Client: The target is an antibiotic biosynthesis monooxygenase family protein from Desulfobacteraceae, possibly just one domain of it, and the site lies on its helices. The binder is an antibody Fv.

Target sequence: MPVKVVIKRKFKNPDIPKISQMLVQARTNAMHEQGYISSETLRGCENPNEIVVLSMWEEKKDWDNFKDCSTRRELEAVFAEMLEAPAEAVVYRMGMGAP

Starting design: VH: QVQLQQSDAELVKPGASVKISCKASGYTFTLYFTHWAKQKPEQGLEWIGYISLSDGDTKYNEKFKGKATLTADKSSSTAYMQLNSLTSEDSAVYFCKRLFFDHWGQGTTLTVSS VL: DIQMTQSPASLSVSVGETVTITCRASENIFDNLAWYQQKQGKSPQLLVYAAKNLEDGVPSRFSGSGSGTQYSLKINSLQSEDFGSYYCQHYFKSRHTFGGGTRLEIK

The predicted pose of the binder on its target:
Amino acid sequence: MPVKVVIKRKFKNPDIPKISQMLVQARTNAMHEQGYISSETLRGCENPNEIVVLSMWEEKKDWDNFKDCSTRRELEAVFAEMLEAPAEAVVYRMGMGAP
Amino acid sequence: QVQLQQSDAELVKPGASVKISCKASGYTFTLYFTHWAKQKPEQGLEWIGYISLSDGDTKYNEKFKGKATLTADKSSSTAYMQLNSLTSEDSAVYFCKRLFFDHWGQGTTLTVSS
Amino acid sequence: DIQMTQSPASLSVSVGETVTITCRASENIFDNLAWYQQKQGKSPQLLVYAAKNLEDGVPSRFSGSGSGTQYSLKINSLQSEDFGSYYCQHYFKSRHTFGGGTRLEIK
């Protein structure tokens, strides 16, 4: 069952070139994990310090495996020093169930 | 400013154990991995392993399993490496480090001498 | 384990020259590579992370490049303060291996 992962980050004083390069590395790492489908990066129109990453995975367990790997966790720790508050991450199932 | 402060140099006898500390400041310690590396004089750097300060997760280079034990104390923001059954081959400078910032400890020189 | 082969082992060059140091990984590390500089008696200092991202405060004469299994560190217009040892390190799949190092000596 495919899932979509939404990660919202609000940066307190963004170094956009550095953040962009870190996000590219995160995507490169994710692309080589089992179950990766796609991702995209969005920047807030009203608050350009807000960056949202949407990713799609074949199964929730595929995201859980990547989420918990040390390479991702270490990169997330670097991001954490740059944020106003902890990143918000939410996982959604694709589609609606029968009403 | 991020700093990693290691314990002082050690002079010990073969067969003893030693515990080297690495105290972190200037960042959220529970979100970071502390890596350890060994450097002998004429030789390069060897990765020993890491410990996650947030949950105690560890990983070791197979060469150092049984030799090194990594622990952490969240309340003091301190990571520890214990080296057991010391021999002259364990004489080296040992570093703690983070991965992505220029944050290495200053090094702890261990001398194992009969 | 992923082996890192670094070359050259040592290099003697003059100030103002351009130097290239290489690292080859035994398998794809997907740009999970760092470069460090170490001065005699000091701890290593990060120069480059994620293969090509220059750490803050590192002079622009340093640059990292490469992908897959082949990576390079380039020093343009070498300065006298650039002597020392240089190491690459991969950090892919939660394991870390250093290259054998390159001793850079300034004539």

How should I read your answers?

Consultant: All structures and outcomes here are computer predictions, not measurements. Antibody residues are marked HC for heavy chain or LC for light chain, numbered sequentially along each; unmarked residues are the target's. Each mutant is built on and compared with the working design, the best so far.

Client: The first mutant changes HC histidine 35 to asparagine and LC tyrosine 49 to histidine. What happens?

Consultant: HC His35 hydrogen-bonds to Glu74, while LC Tyr49, in the framework, grazes Lys18. Predicted affinity decreases sharply, and no reliable binding arrangement emerges. The shorter asparagine may fail to reach Glu74, but either change could be responsible. We keep the starting design.

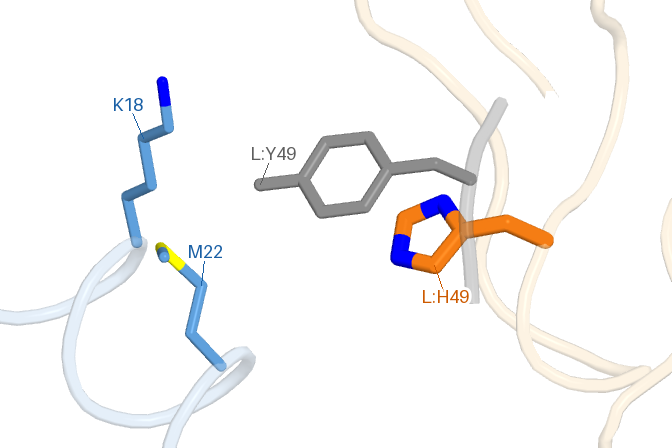
LC tyrosine 49 to histidine near Lys18 and Met22, with the old side chain gray, the new one orange and target residues blue. In every panel, a dashed line is a polar contact in that particular model; the discussion ignores those that don't recur across predictions.

Client: What about HC phenylalanine 100 to leucine?

Consultant: This CDR-H3 ring rests against Glu74, Leu75 and Val78. The mutant underperforms in silico and is set aside. Its position on the target is uncertain; with these neighbors, the interface may depend on the ring's broad surface.

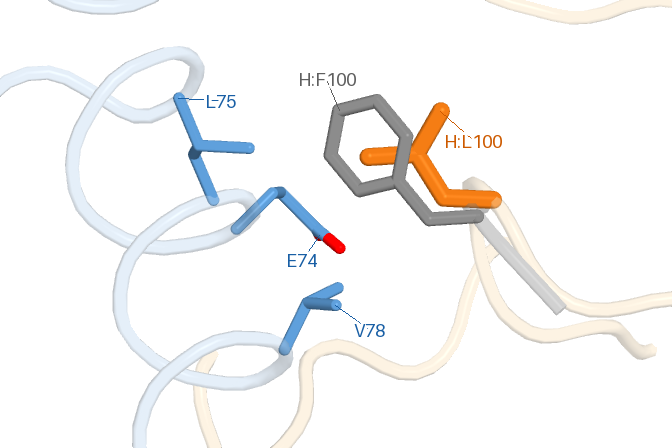
HC phenylalanine 100 to leucine beside Glu74, Leu75 and Val78.

Client: And LC aspartate 31 to serine with LC asparagine 53 to isoleucine?

Consultant: LC Asp31 brushes Gln25, and LC Asn53, in CDR-L2, lies against Gln21. Predicted affinity increases, so both enter the working design. The serine remains marginal, but the isoleucine covers Lys18, Gln21 and Met22. HC Phe101 also reaches Glu81, while LC Ser94 loses its hydrogen bond to the Ser70 backbone. A hydrophobic side chain plausibly suits methionine and the carbon stems of lysine and glutamine, though neither change is tested alone.

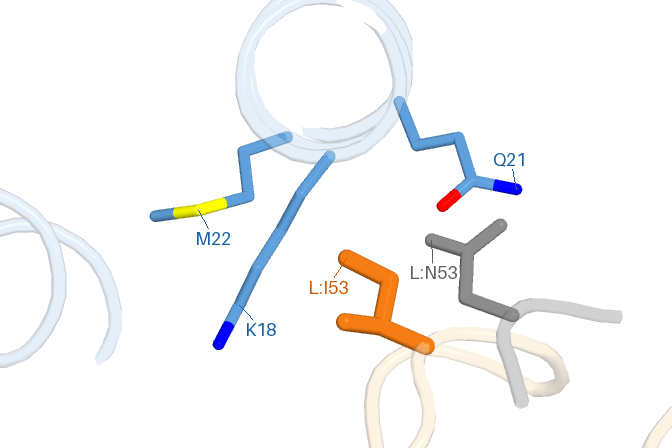
LC asparagine 53 to isoleucine with Lys18, Gln21 and Met22.

Client: How about LC phenylalanine 30 to tyrosine and LC phenylalanine 92 to serine?

Consultant: LC Phe30, in CDR-L1, leans on His32 and hydrogen-bonds to Gln25 through its backbone; LC Phe92, in CDR-L3, hardly meets Thr71. The calculation favors the pair, and both carry forward. The new residues make the same contacts as the old, leaving the gain unexplained.

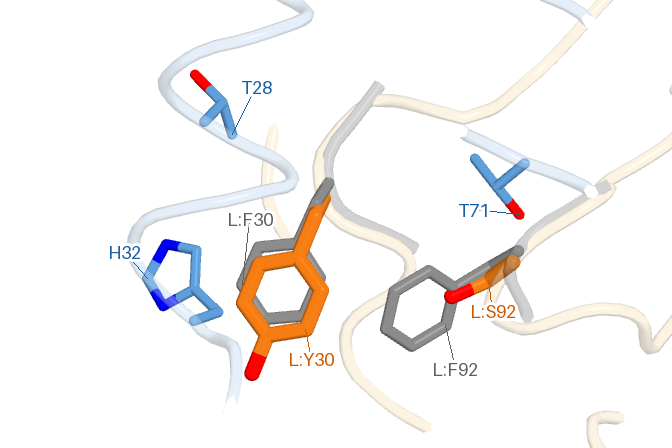
LC phenylalanine 30 to tyrosine and LC phenylalanine 92 to serine near Thr28, His32 and Thr71.

Client: What does HC aspartate 55 to glutamate do?

Consultant: HC Asp55, in CDR-H2, forms a salt bridge with Arg73. Predicted affinity is lower, so aspartate stays. Glutamate keeps the bridge and adds packing on Arg73, and HC Tyr32 picks up Ala77 and Glu81, so contacts don't account for the drop. Perhaps the longer side chain costs more to hold still.

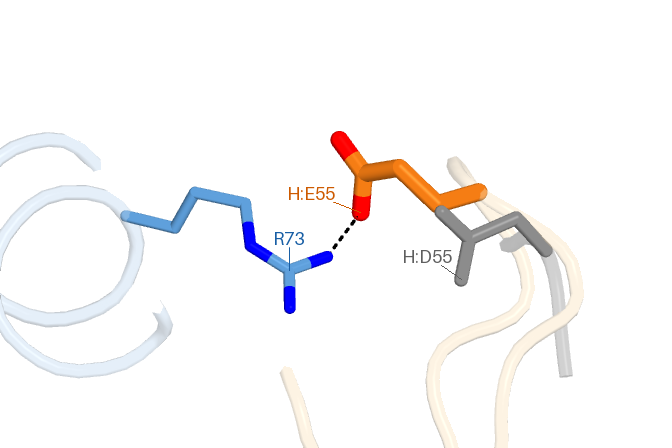
HC aspartate 55 to glutamate beside Arg73.

Client: Take HC tyrosine 50 to arginine with HC phenylalanine 101 to glycine.

Consultant: HC Tyr50 packs against Ser70 and hydrogen-bonds to it; HC Phe101 spans Ala77, Val78 and Glu81. The combination is predicted to be very harmful, yields no trustworthy complex and is dropped. Glycine removes a hydrophobic surface, and arginine may bring positive charge near Arg73; either could matter.

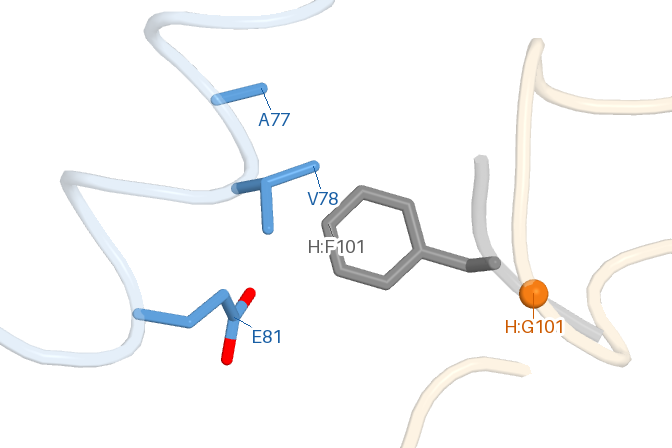
HC phenylalanine 101 to glycine, overlaid on the earlier pose with Ala77, Val78 and Glu81.

Client: And HC serine 52 to tyrosine?

Consultant: This CDR-H2 serine hydrogen-bonds to Arg73. The mutant outperforms in silico and becomes the working design. Tyrosine trades that bond for packing against the arginine, whose flat, charged end generally pairs well with aromatic rings. That is the likely benefit. HC Tyr32 also gains Ala77 and Glu81, but it does so in the disfavored HC Glu55 mutant too.

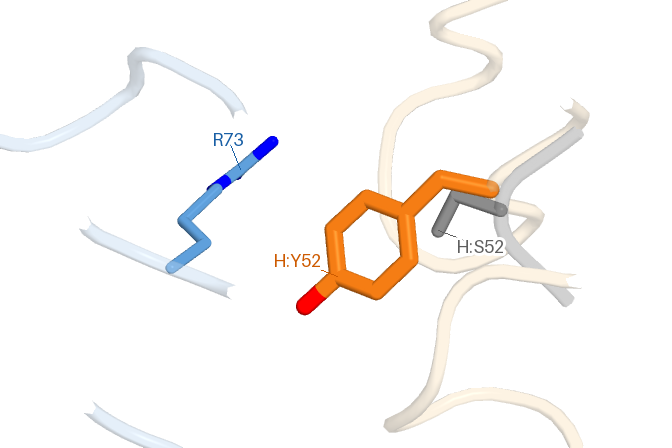
HC serine 52 to tyrosine beside Arg73.

Client: What about LC tyrosine 30 to aspartate plus LC tyrosine 49 to threonine?

Consultant: LC Tyr30 holds His32 and Gln25, while LC Tyr49 skims Lys18, Met22 and Val78. This is strongly disfavored by the calculation, so both tyrosines remain. Aspartate keeps its predecessor's contacts, adding Thr28 and a hydrogen bond to His32, but threonine has no lasting contact. HC Phe101 loses Ala77 as HC Tyr32 gains packing on Glu81. Losing either ring's surface may outweigh the additions.

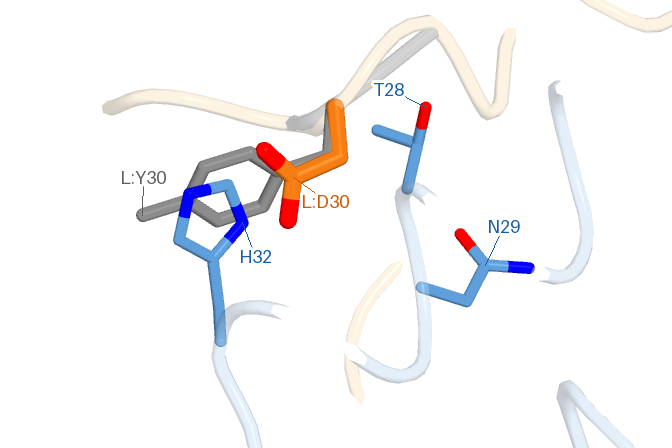
LC tyrosine 30 to aspartate with Thr28, Asn29 and His32.

Client: Does LC serine 31 to glycine matter?

Consultant: The serine only grazes Gln25. The change is predicted to be harmless, but with no clear gain we retain serine. Glycine grazes Gln25 too, and LC Tyr49 gains a hydrogen bond to Lys18. The serine side chain seems to contribute little.

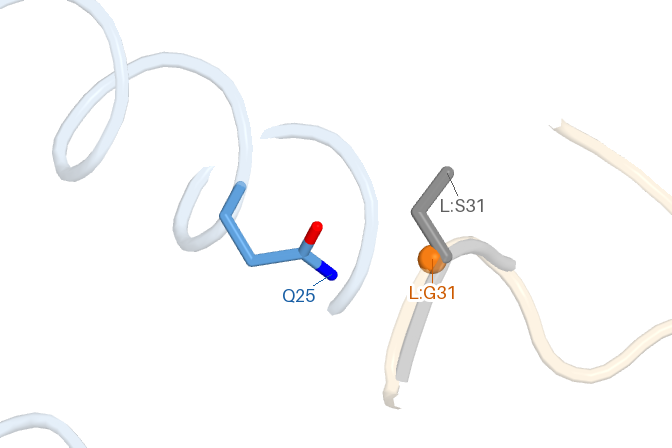
LC serine 31 to glycine near Gln25.

Client: How do HC phenylalanine 33 to tyrosine and HC phenylalanine 100 to glutamate fare?

Consultant: HC Phe33, in CDR-H1, sits against Ser70, Arg73 and Glu74; HC Phe100 covers Glu74, Leu75 and Val78. Predicted affinity is far lower, with no dependable placement, so neither is adopted. Glutamate probably repels Glu74 and suits the hydrophobic neighbors poorly, though the tyrosine's hydroxyl could also crowd the site.

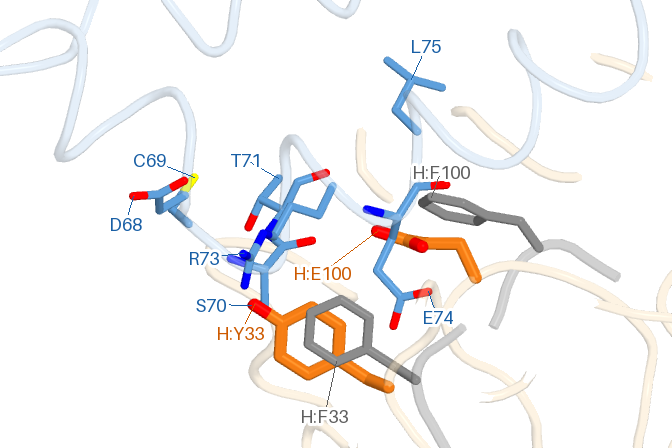
HC phenylalanine 33 to tyrosine and HC phenylalanine 100 to glutamate, overlaid on the earlier pose near Ser70, Arg73, Glu74 and Leu75.

Client: And HC phenylalanine 101 to tryptophan with LC serine 31 to tyrosine?

Consultant: HC Phe101 lies across Ala77, Val78 and Glu81, and LC Ser31 is at the edge of Gln25. The mutant underperforms badly in silico and is discarded. The antibody shifts: tryptophan finds no stable contact, tyrosine meets Thr28, and LC Ile53 leaves Lys18. Either larger ring might be too bulky for the original fit.

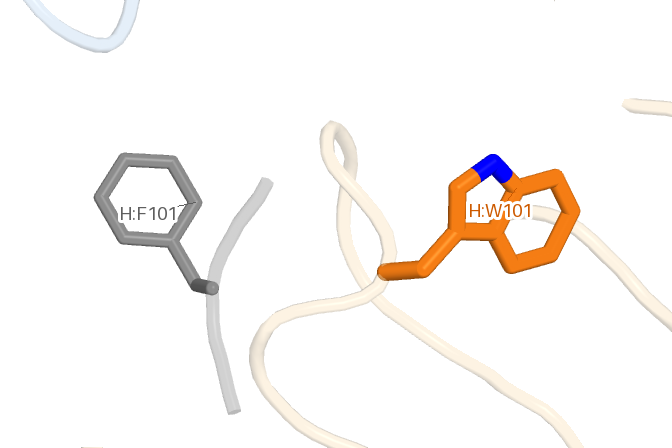
HC phenylalanine 101 to tryptophan, with the old binder overlaid on the new pose and no target residue near enough to draw.

Client: What of LC lysine 52 to serine?

Consultant: This CDR-L2 lysine just brushes Gln21. Predicted affinity is essentially unchanged, and lysine stays. Serine makes the same faint contact, suggesting a peripheral position.

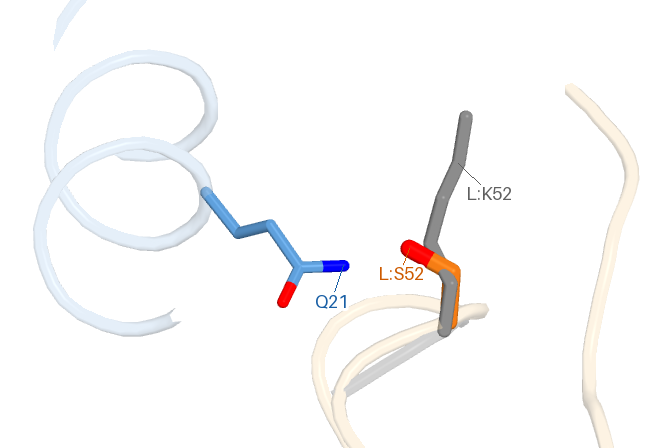
LC lysine 52 to serine near Gln21.

Client: And LC alanine 50 to asparagine?

Consultant: LC Ala50, in the same loop, nestles against Gln25. Predicted affinity decreases steeply, so we keep alanine. Asparagine still lies against Gln25, and the contacts offer no explanation. Possibly the space is too snug for a larger polar group that gains no hydrogen bond to the target.

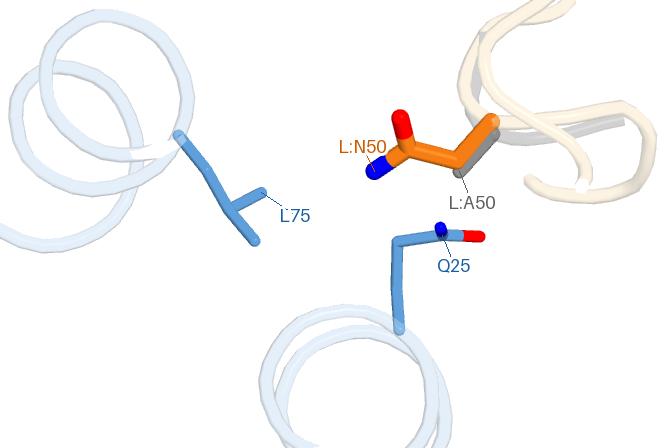
LC alanine 50 to asparagine with Gln25 and Leu75.

Client: What happens with HC leucine 99 to serine and LC histidine 96 to arginine?

Consultant: HC Leu99 rests on Glu74, while LC His96, in CDR-L3, has no consistent target contact. The pair is predicted to be helpful and joins the working design. Serine largely withdraws from Glu74, while arginine forms a salt bridge with it and hydrogen-bonds to Ser70. LC Asn32 and the LC Ser92 backbone engage Thr71, though LC Ser94 lets go of Ser70. Giving Glu74 a positive partner plausibly helps, perhaps with serine making room, but their shares can't be separated.

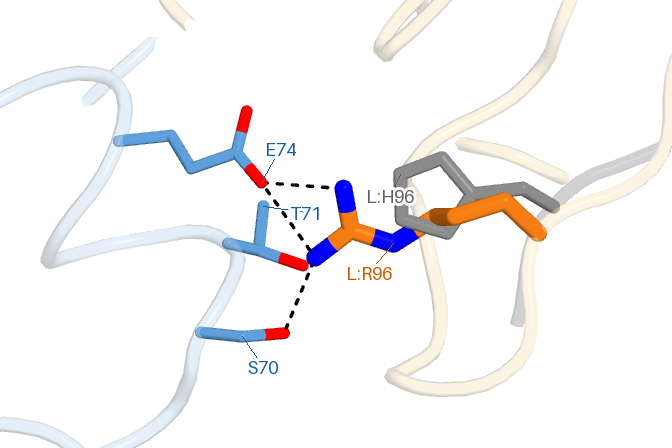
LC histidine 96 to arginine with Ser70, Thr71 and Glu74.

Client: How about HC phenylalanine 101 to leucine and LC asparagine 32 to tyrosine?

Consultant: HC Phe101 now only skims Glu81; LC Asn32 hydrogen-bonds to Gln25 and Asn29 and sits against Thr71. The calculation heavily disfavors this mutant and cannot place it reliably, so both originals stay. A bulky tyrosine could disrupt that compact polar network, although leucine may share the blame.

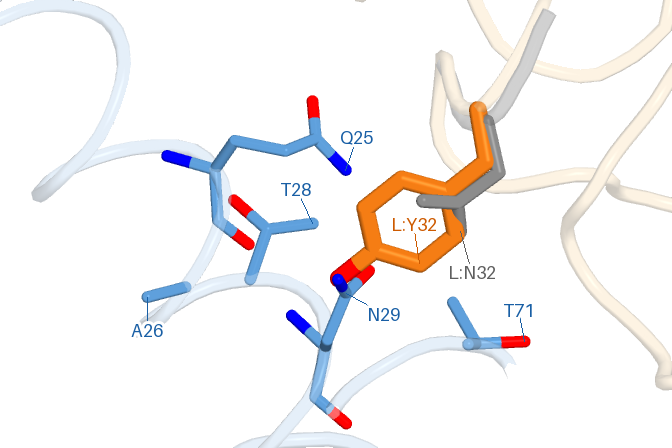
LC asparagine 32 to tyrosine, overlaid on the earlier pose near Gln25, Asn29 and Thr71.

Client: What does HC phenylalanine 100 to leucine do in the present working design?

Consultant: Here the ring contacts Glu74 and Val78. Predicted affinity is higher, and leucine is carried forward. It packs against Glu74 and hydrogen-bonds to it through the backbone, while LC Tyr91 and LC Arg96 also close in on Glu74. The same change underperforms in the starting design, so context matters. Perhaps, with HC Ser99 and LC Arg96 present, a smaller side chain lets the loops settle around the glutamate.

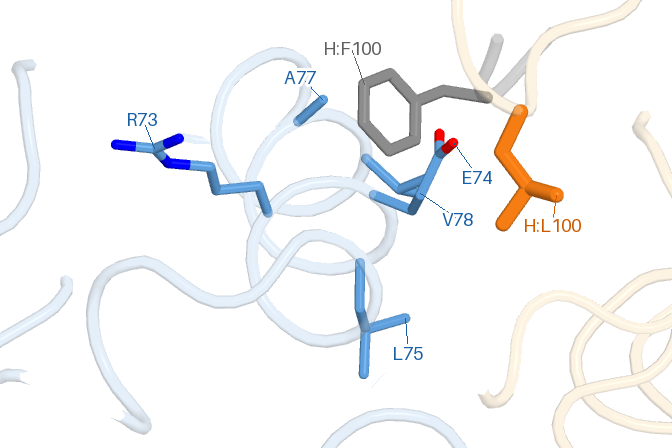
HC phenylalanine 100 to leucine with Glu74, Leu75 and Val78.

Client: And HC arginine 98 to glutamate?

Consultant: HC Arg98, in CDR-H3, forms a salt bridge with Glu81. The mutant performs about equally in silico, so arginine remains. Glutamate makes no sustained contact, and HC Leu100 takes over Val78 from HC Phe101. The bridge appears dispensable, perhaps because water competes for it.

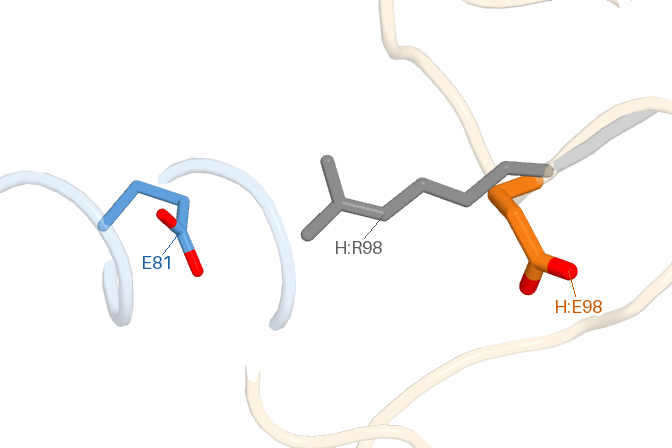
HC arginine 98 to glutamate near Glu81.

Client: What about LC tyrosine 30 to aspartate with LC aspartate 56 to glycine?

Consultant: LC Tyr30 still holds His32 and Gln25, and LC Asp56 forms a salt bridge with Lys18. Predicted affinity is much lower, and neither change is kept. The new aspartate again adds Thr28 and a hydrogen bond to His32, but glycine loses the bridge. The LC Lys93 backbone gains bonds to Ser70 and Thr71, while LC Ser92 releases Thr71 and LC Tyr91 and LC Arg96 stop packing on Glu74. Both mutants carrying LC Asp30 fare poorly, casting suspicion on it without isolating it.

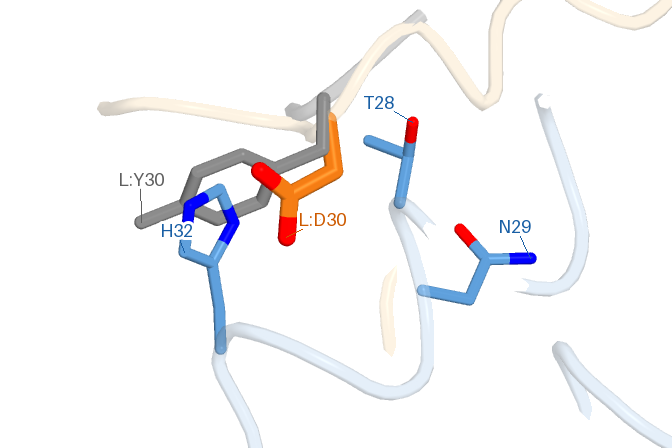
LC tyrosine 30 to aspartate beside Thr28, Asn29 and His32.

Client: Which design comes out best overall?

Consultant: The one carrying HC Tyr52, HC Ser99 and HC Leu100 with LC Tyr30, LC Ser31, LC Ile53, LC Ser92 and LC Arg96. Its predicted affinity is far higher than the starting design's, and its interface is modelled with confidence.

Final design: VH: QVQLQQSDAELVKPGASVKISCKASGYTFTLYFTHWAKQKPEQGLEWIGYIYLSDGDTKYNEKFKGKATLTADKSSSTAYMQLNSLTSEDSAVYFCKRSLFDHWGQGTTLTVSS VL: DIQMTQSPASLSVSVGETVTITCRASENIYSNLAWYQQKQGKSPQLLVYAAKILEDGVPSRFSGSGSGTQYSLKINSLQSEDFGSYYCQHYSKSRRTFGGGTRLEIK

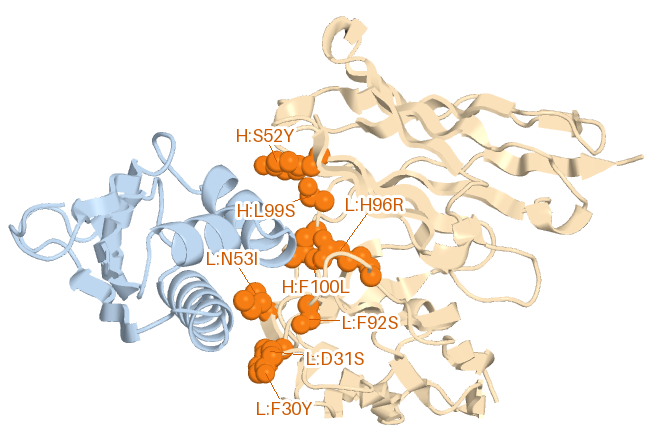
The final complex, with the target pale blue, the binder pale orange and side chains differing from the start as orange spheres.

Client: So what does this target want from a binder?

Consultant: The predictions favor surrounding Glu74 with a positive charge from LC Arg96, a hydrogen bond from HC His35, and packing from HC Phe33, LC Tyr91 and HC Leu100, that leucine being favored only in the later context. Arg73 suits an aromatic ring at HC 52 alongside aspartates at HC 55 and HC 57. HC Tyr50 covers Ser70, and HC Phe101 covers Ala77, Val78 and Glu81.

Across the site, they favor a hydrophobic LC 53 against Lys18, Gln21 and Met22, a small LC 50 against Gln25, a compact hydrogen-bonding LC 32 for Gln25 and Asn29, and an aromatic LC 30 by His32. LC 52 and HC 98 tolerate the replacements tried, and LC 31 accepts small residues.

They argue against asparagine at LC 50 and glutamate at HC 55. Less certainly, since the evidence comes from paired changes, they discourage acids at HC 100 or LC 30, bulk at LC 31 or LC 32, and replacing HC Phe101 or LC Tyr49.